The binder covered a patch of strands and loops on an outer membrane protein beta-barrel domain-containing protein from Bacteroidota. Tyrosines and other nonpolar side chains lay there among several aspartates and a lysine, facing a 79-residue minibinder that presented three strands, a helix and their loops. All structures and outcomes here were computed predictions, and none was measured in a laboratory.

Target sequence: MKKIILKISLVTLFTVALFTSHTNAQPIHIGGGLVIGTSYPHFGLKVNGTYGMDFLLKNLSGSAAFTFFIPSTPVSTTYSRWAIDIDGHYKFYEMNSFDFYAIAGINISSYSYKYDDIFGDVVKVGGTKPGLNAGAGAIYKFKENIKGFGEFKYILGTYDQAEITFGVLFAL

Starting binder, the first lead: QGPPFSGPIDVYELKDGKIIAVAGPHMGNAHMRKYNEEKAKYAKNGKPSVVKKTIIEVEADTEEELNKKADEIIKELEQ

This is the structural model for those sequences.
């Protein structure tokens, strides 16, 4: 039973991958970066992809990202977080090798913090919360297939914060 | 517009009906000091008989507002 479900899942994933390969005429980039934020944990590792969406609106791209924040223990409390971002990027200016874009989208953050209570028992508190992204970024075109990027985003919601990301993107 | 502030109030109901309520250590310097004093007290004197534990999560837009809300809740619980 479980092996059959795994086989069906693998075939479905392979079929989706083959179908998406027909859209490789669109500009697709995969990359990653480092995230620095104002809330604990402060530092994260991001993996992200972008997809050109000129067919919907000229100079529009979609972005999807997953961030794993490195757990930190600042005051006897260990903070953990991961986040998913789904963003639109709108290019509003280009100059030489730079493209500048506005960011709007959504954030899904899962957080927890863990501490010992006054009796020495471990307590873990956490939850998953949505947010709204607003920001701006820049892309530097090092080579035809390699780009650097920097982003500033503000996340509005239960976990309001500012984030700066620096990273690289590779054309597929 | 600053970062969101949140933290727990740990609420313990003792066997004799007494309530112990304590704000988490990350809610501010005053709460951190009180938390550590209570923790040291029970590490030395032993854990009381707790019949129920509840966690109240408090949220606010500023650290000052968070601490004010937490202090109000604690005062109400200890009456």
């Amino acid at each position: 039973m479980k092996k059959i479900i795994l086989k069906i899942s693998l075939v479905t994933l392979f079929t989706v991958a083959l179908f998406t390969s027909h859209t490789n005429a669109q500009p697709i980039h995969i990359g990653g970066g480092l995230v620095i934020g104002t809330s604990y944990p402060h530092f994260g590792l991001k993996v992200n992809g972008t997809y050109g969406m000129d067919f919907l609106l000229k100079n529009l791209s979609g972005s999807a990202a997953f961030t794993f924040f490195i757990p930190s223990t600042p005051v006897s409390t260990t903070y953990s977080r991961w986040a998913i971002d789904i963003d639109g990027h709108y290019k509003f200016y280009e100059m030489n090798s730079f493209d500048f874009y506005a960011i709007a989208g959504i954030n899904i953050s899962s957080y927890s913090y863990k501490y010992d209570d006054i009796f020495g028992d471990v307590v873990k508190v956490g939850g998953t919360k949505p947010g709204l992204n607003a920001g701006a970024g820049a892309i530097y075109k090092f080579k035809e297939n390699i780009k650097g990027f920097g982003e500033f985003k503000y996340i509005l919601g239960t976990y309001d914060q500012a984030e700066i990301t620096f990273g690289v993107l590779f054309a597929l | 517009q600053g970062p969101p502030f949140s933290g727990p109030i740990d609420v313990y109901e003792l066997k004799d009906g007494k309530i112990i309520a304590v704000a988490g250590p990350h809610m501010g310097n005053a709460h951190m000091r009180k938390y550590n004093e209570e923790k040291a007290k029970y590490a030395k004197n032993g854990k009381p008989s707790v019949v129920k534990k509840t966690i109240i999560e408090v949220e606010a837009d500023t650290e000052e507002e968070l601490n004010k809300k937490a202090d109000e809740i604690i005062k109400e619980l200890e009456q």

The first candidate, with asparagine in place of the binder's Lys47, scored level with the current lead, which stayed. This loop lysine had rested against target Phe119 and formed a salt bridge with Asp121. Asparagine kept the packing and hydrogen-bonded to the Phe119 backbone, so one polar contact apparently compensated for the other.

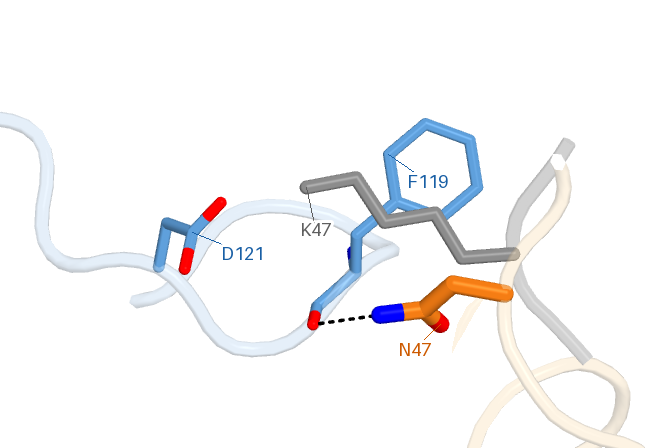
Asparagine in place of Lys47 beside Phe119 and Asp121, with the old side chain gray, the new one orange and target residues blue. These views use one predicted model apiece and draw its polar contacts as dashes; some don't hold up in repeat predictions, and the text doesn't count them.

Serine in place of Tyr35, on the binder's helix, was predicted to be tolerated, leaving the lead unchanged. Tyrosine had lain against target Tyr115, Asp117 and Ile118 and hydrogen-bonded to the Asp116 backbone, whereas serine only grazed Ile118. Binder Lys39 gained contact with both aspartates, perhaps offsetting the loss.

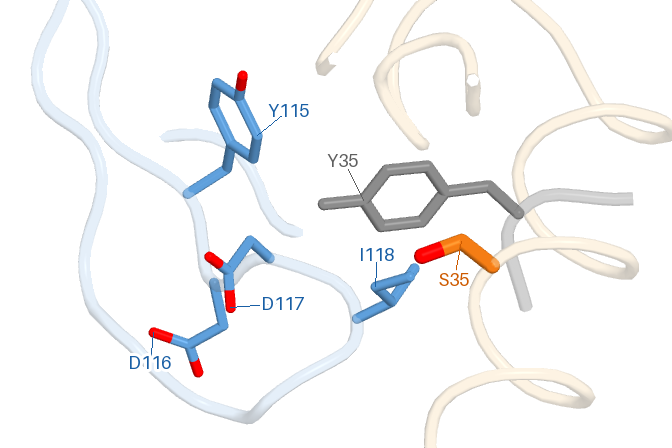
Serine in place of Tyr35, with target Tyr115, Asp116, Asp117 and Ile118.

Arginine in place of Tyr35 scored above the current lead and replaced it. It gave up the ring's packing but kept the hydrogen bond to the target's Asp116 backbone. A long, positively charged donor plausibly suited this acidic stretch.

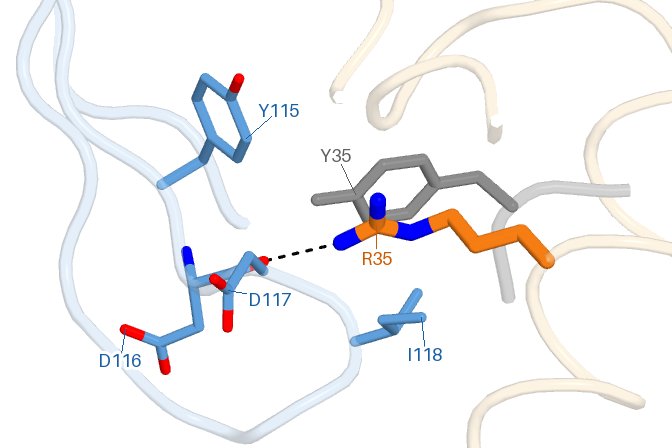
Arginine in place of Tyr35, with target Tyr115, Asp116, Asp117 and Ile118.

Asparagine in place of His26, together with leucine in place of Glu57, was predicted to be advantageous, and both were carried forward. In the binder's loop, histidine's hydrogen bond to target Thr77 gave way to one with Tyr79, plus packing against Val75. On the third strand, leucine lay against target Tyr113, to which glutamate had hydrogen-bonded, and binder Ser6 now supplied a bond to that tyrosine. Neither substitution could be credited alone.

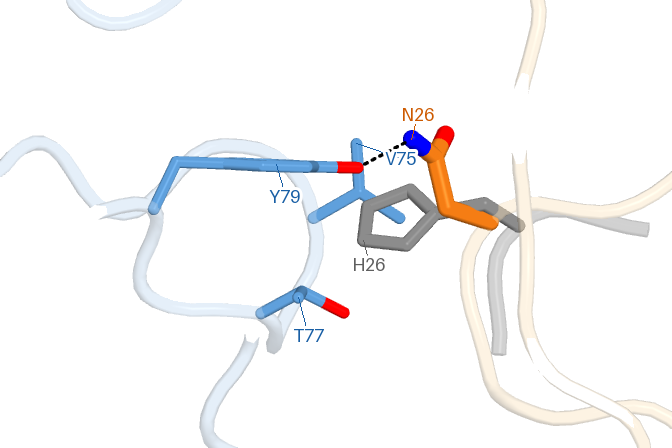
Asparagine in place of His26, with target Val75, Thr77 and Tyr79.

With glutamine in place of Tyr12 and lysine in place of Tyr42, the next candidate scored far below the current lead. No reliable binding arrangement emerged. Binder Tyr12 had hydrogen-bonded to target Asp117 and covered Ile118 and Phe119, while Tyr42 also met Phe119. Removing both rings may have left that nonpolar loop poorly covered.

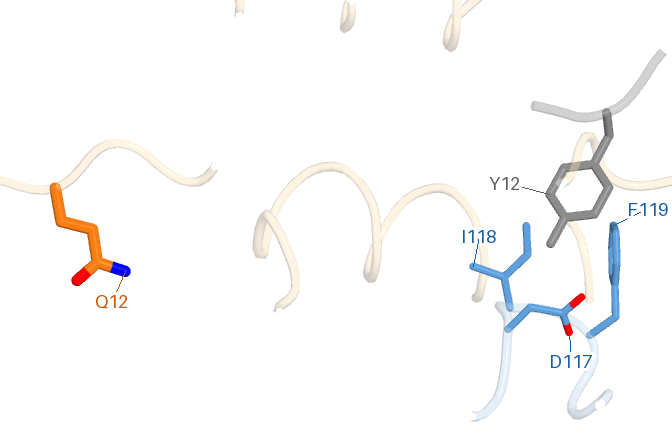
Glutamine in place of Tyr12, laid onto the earlier design's pose beside target Asp117, Ile118 and Phe119.

Arginine in place of Lys47, combined with isoleucine in place of Glu59, was predicted to be severely damaging. The model could not place this binder with confidence. The original residues had formed salt bridges with target Asp121 and Lys129, respectively. Arginine retained a positive charge, so the lost glutamate seemed the likelier cause, though the pairing left this open.

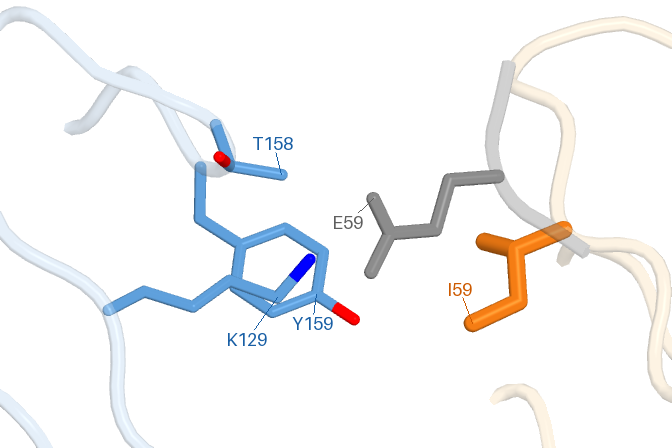
Isoleucine in place of Glu59, laid onto the earlier design's pose beside target Lys129, Thr158 and Tyr159.

A candidate carrying valine in place of Ser6 and alanine in place of Tyr42 scored above the current lead and succeeded it. On the first strand, valine traded serine's hydrogen bond to target Tyr113 for packing against both Tyr113 and Tyr159, a plausible fit between aromatic rings. Alanine still reached target Phe119, suggesting that helix position 42 needed no ring of its own.

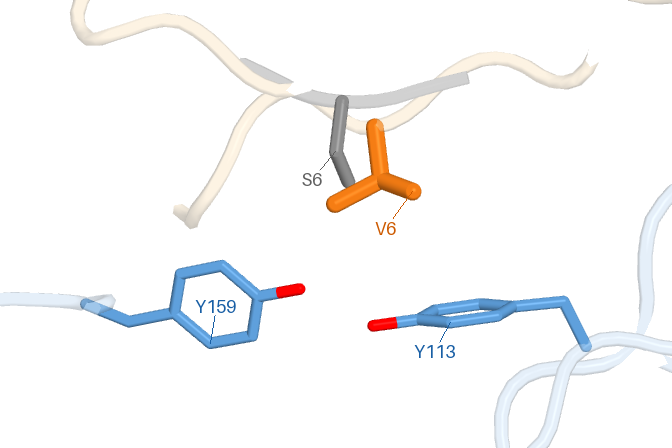
Valine in place of Ser6, with target Tyr113 and Tyr159.

Valine in place of Pro3 and tryptophan in place of Lys47 together scored below the current lead. Proline had packed against target Tyr40, while valine merely brushed Ser39 and Asp160. Tryptophan stayed against target Phe119 but lost the Asp121 salt bridge. Either loss could have contributed.

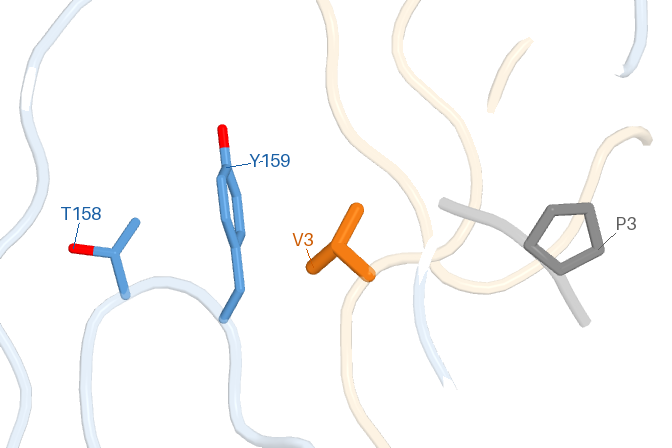
Valine in place of Pro3 near target Thr158 and Tyr159, with the old binder laid onto the new pose.

Leucine in place of Lys47, on its own, was predicted to be damaging. It held no lasting contact with the target, forfeiting both Phe119 and Asp121. Given asparagine's earlier result, the position appeared to need a polar group, though not necessarily a charge.

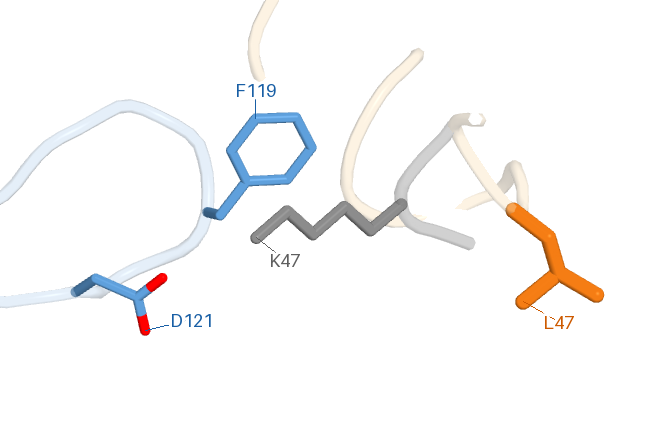
Leucine in place of Lys47, with target Phe119 and Asp121.

Aspartate in place of Tyr12 and aspartate in place of Pro25 put the next candidate far below the current lead. Its position on the target was uncertain. Binder Tyr12 had engaged target Asp117, Ile118 and Phe119, and Pro25 had rested on Ser76 and Tyr115. Lost packing and a negative charge near Asp117 were both plausible causes.

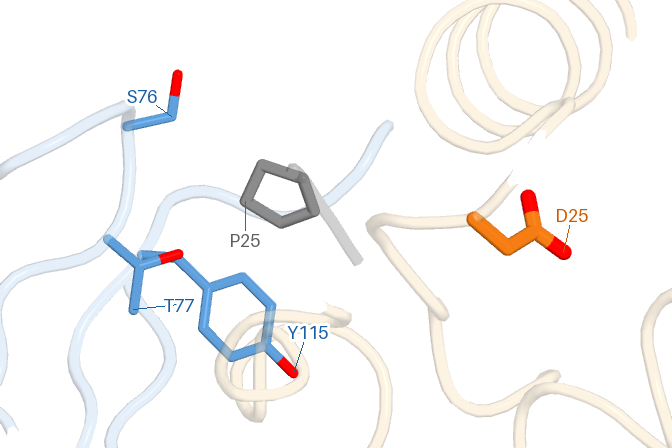
Aspartate in place of Pro25, laid onto the earlier design's pose beside target Ser76, Thr77 and Tyr115.

Serine in place of Glu59 scored below the current lead. It still touched target Tyr159 but lost glutamate's hydrogen bond to that residue and the salt bridge to Lys129. This single substitution suggested that the acidic group's reach and charge mattered on the third strand.

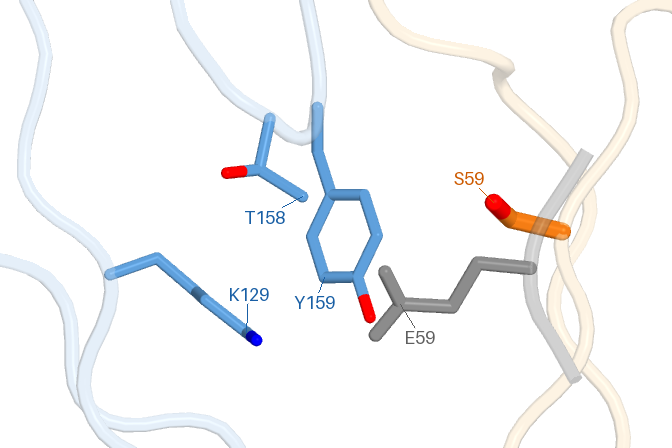
Serine in place of Glu59, with target Lys129, Thr158 and Tyr159.

The pairing of asparagine in place of Gly2 and aspartate in place of Glu38 was predicted to be damaging. Binder position 2 only skimmed target Thr38 in either form, and the shorter acid on the helix lost a faint contact with target Ile118. Binder Asn26 also let go of target Val75 and Thr77, but these changes offered no clear explanation.

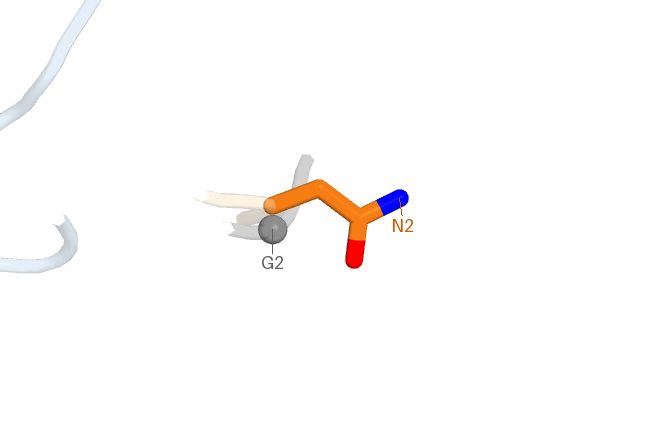
Asparagine in place of Gly2, with no target residue close enough to be drawn.

Methionine in place of Arg35 scored below the current lead. It could not donate arginine's hydrogen bond to the target's Asp116 backbone and scarcely reached Ile118. Since serine had matched tyrosine without that bond, arginine's advantage may have come from its charge and bonding together.

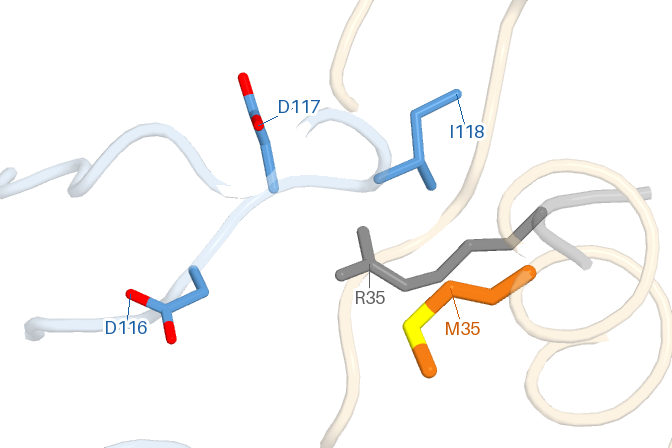
Methionine in place of Arg35, with target Asp116, Asp117 and Ile118.

Tyrosine in place of Phe5 was predicted to be advantageous, and this candidate became the current lead. Neither ring made steady contact with the target. Neighboring binder Pro4 gained packing against target Tyr40, while binder Asn26 lost its contacts with Val75 and Thr77. Any benefit was presumably indirect, and the contacts did not establish its source.

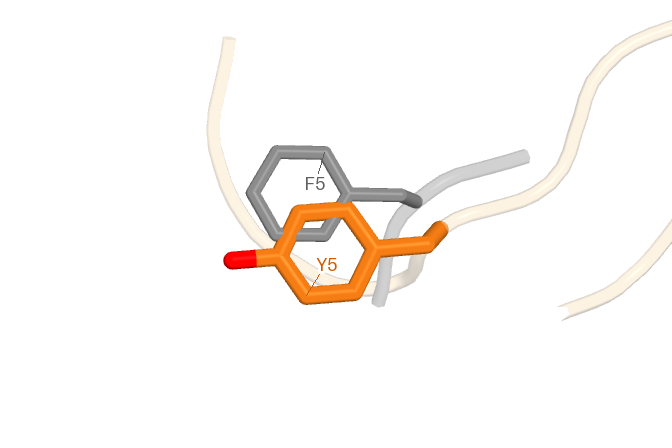
Tyrosine in place of Phe5, with no target residue close enough to be drawn.

With serine in place of Val6 and lysine in place of Ser49, the candidate scored far below the current lead. Serine hydrogen-bonded to target Tyr113 and Tyr159 but lost valine's packing on Tyr113, and binder Pro4 lost contact with target Tyr79. Binder position 49 had no stable target contact either way. This pointed toward nonpolar packing at position 6, although the lysine could not be ruled out.

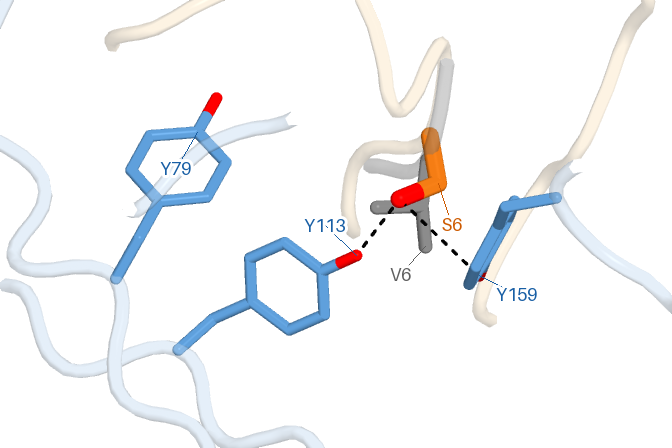
Serine in place of Val6, with target Tyr79, Tyr113 and Tyr159.

Isoleucine in place of Pro48, alongside valine in place of Glu59, was predicted to be severely damaging. No dependable model of the complex resulted. Proline had lain against target Phe119, and glutamate had engaged Lys129 and Tyr159. Valine could make neither of glutamate's polar contacts, but replacing the proline might also have disturbed the binder's loop.

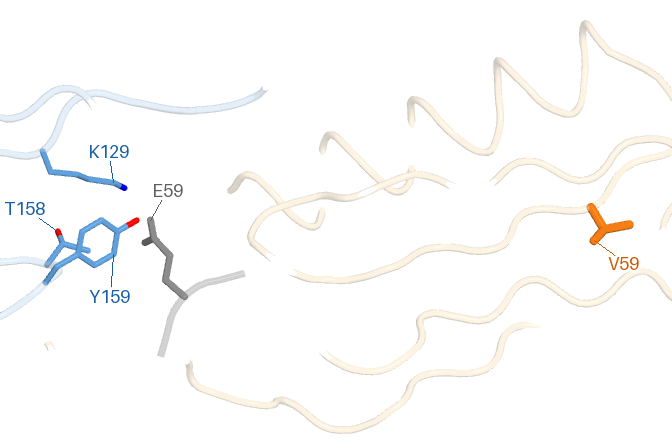
Valine in place of Glu59, laid onto the earlier design's pose beside target Lys129, Thr158 and Tyr159.

The best design overall was the candidate that introduced Tyr5, which also carried Val6, Asn26, Arg35, Ala42 and Leu57. It scored far above the starting binder, with a confidently predicted interface.

Final binder: QGPPYVGPIDVYELKDGKIIAVAGPNMGNAHMRKRNEEKAKAAKNGKPSVVKKTIILVEADTEEELNKKADEIIKELEQ

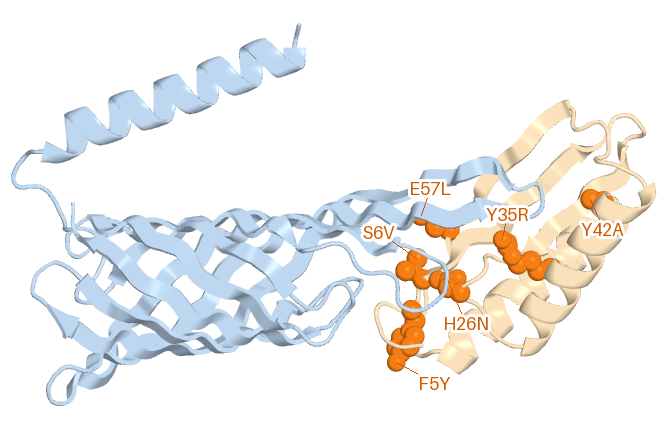
The whole final complex, with the target pale blue, the binder pale orange and side chains that differ from the start as orange spheres.

The predictions favored nonpolar cover for the target's rings, supported by well-placed polar contacts. Around target Ile118 and Phe119, that meant binder Tyr12, which also hydrogen-bonded to Asp117, along with Val22, Pro48 and as little as alanine at position 42. Against target Tyr40, Tyr113, Tyr115 and Tyr159, it meant compact side chains such as binder Pro4, Val6, Pro8 and Pro25. Binder Leu57 against target Val125 and Asn26 bonded to target Tyr79 were favored as a pair, and Tyr5 was preferred without a direct contact.

Single substitutions gave the clearest guidance on the binder's polar positions: arginine at 35 for the target's Asp116 backbone, lysine or asparagine at 47 beside Phe119 and Asp121, and glutamate at 59 for Lys129 and Tyr159. The predictions argued against methionine at 35, leucine at 47 and giving up the acid at 59. They also discouraged replacing Tyr12 with a smaller polar residue or returning Val6 to serine, though that evidence came only from paired substitutions.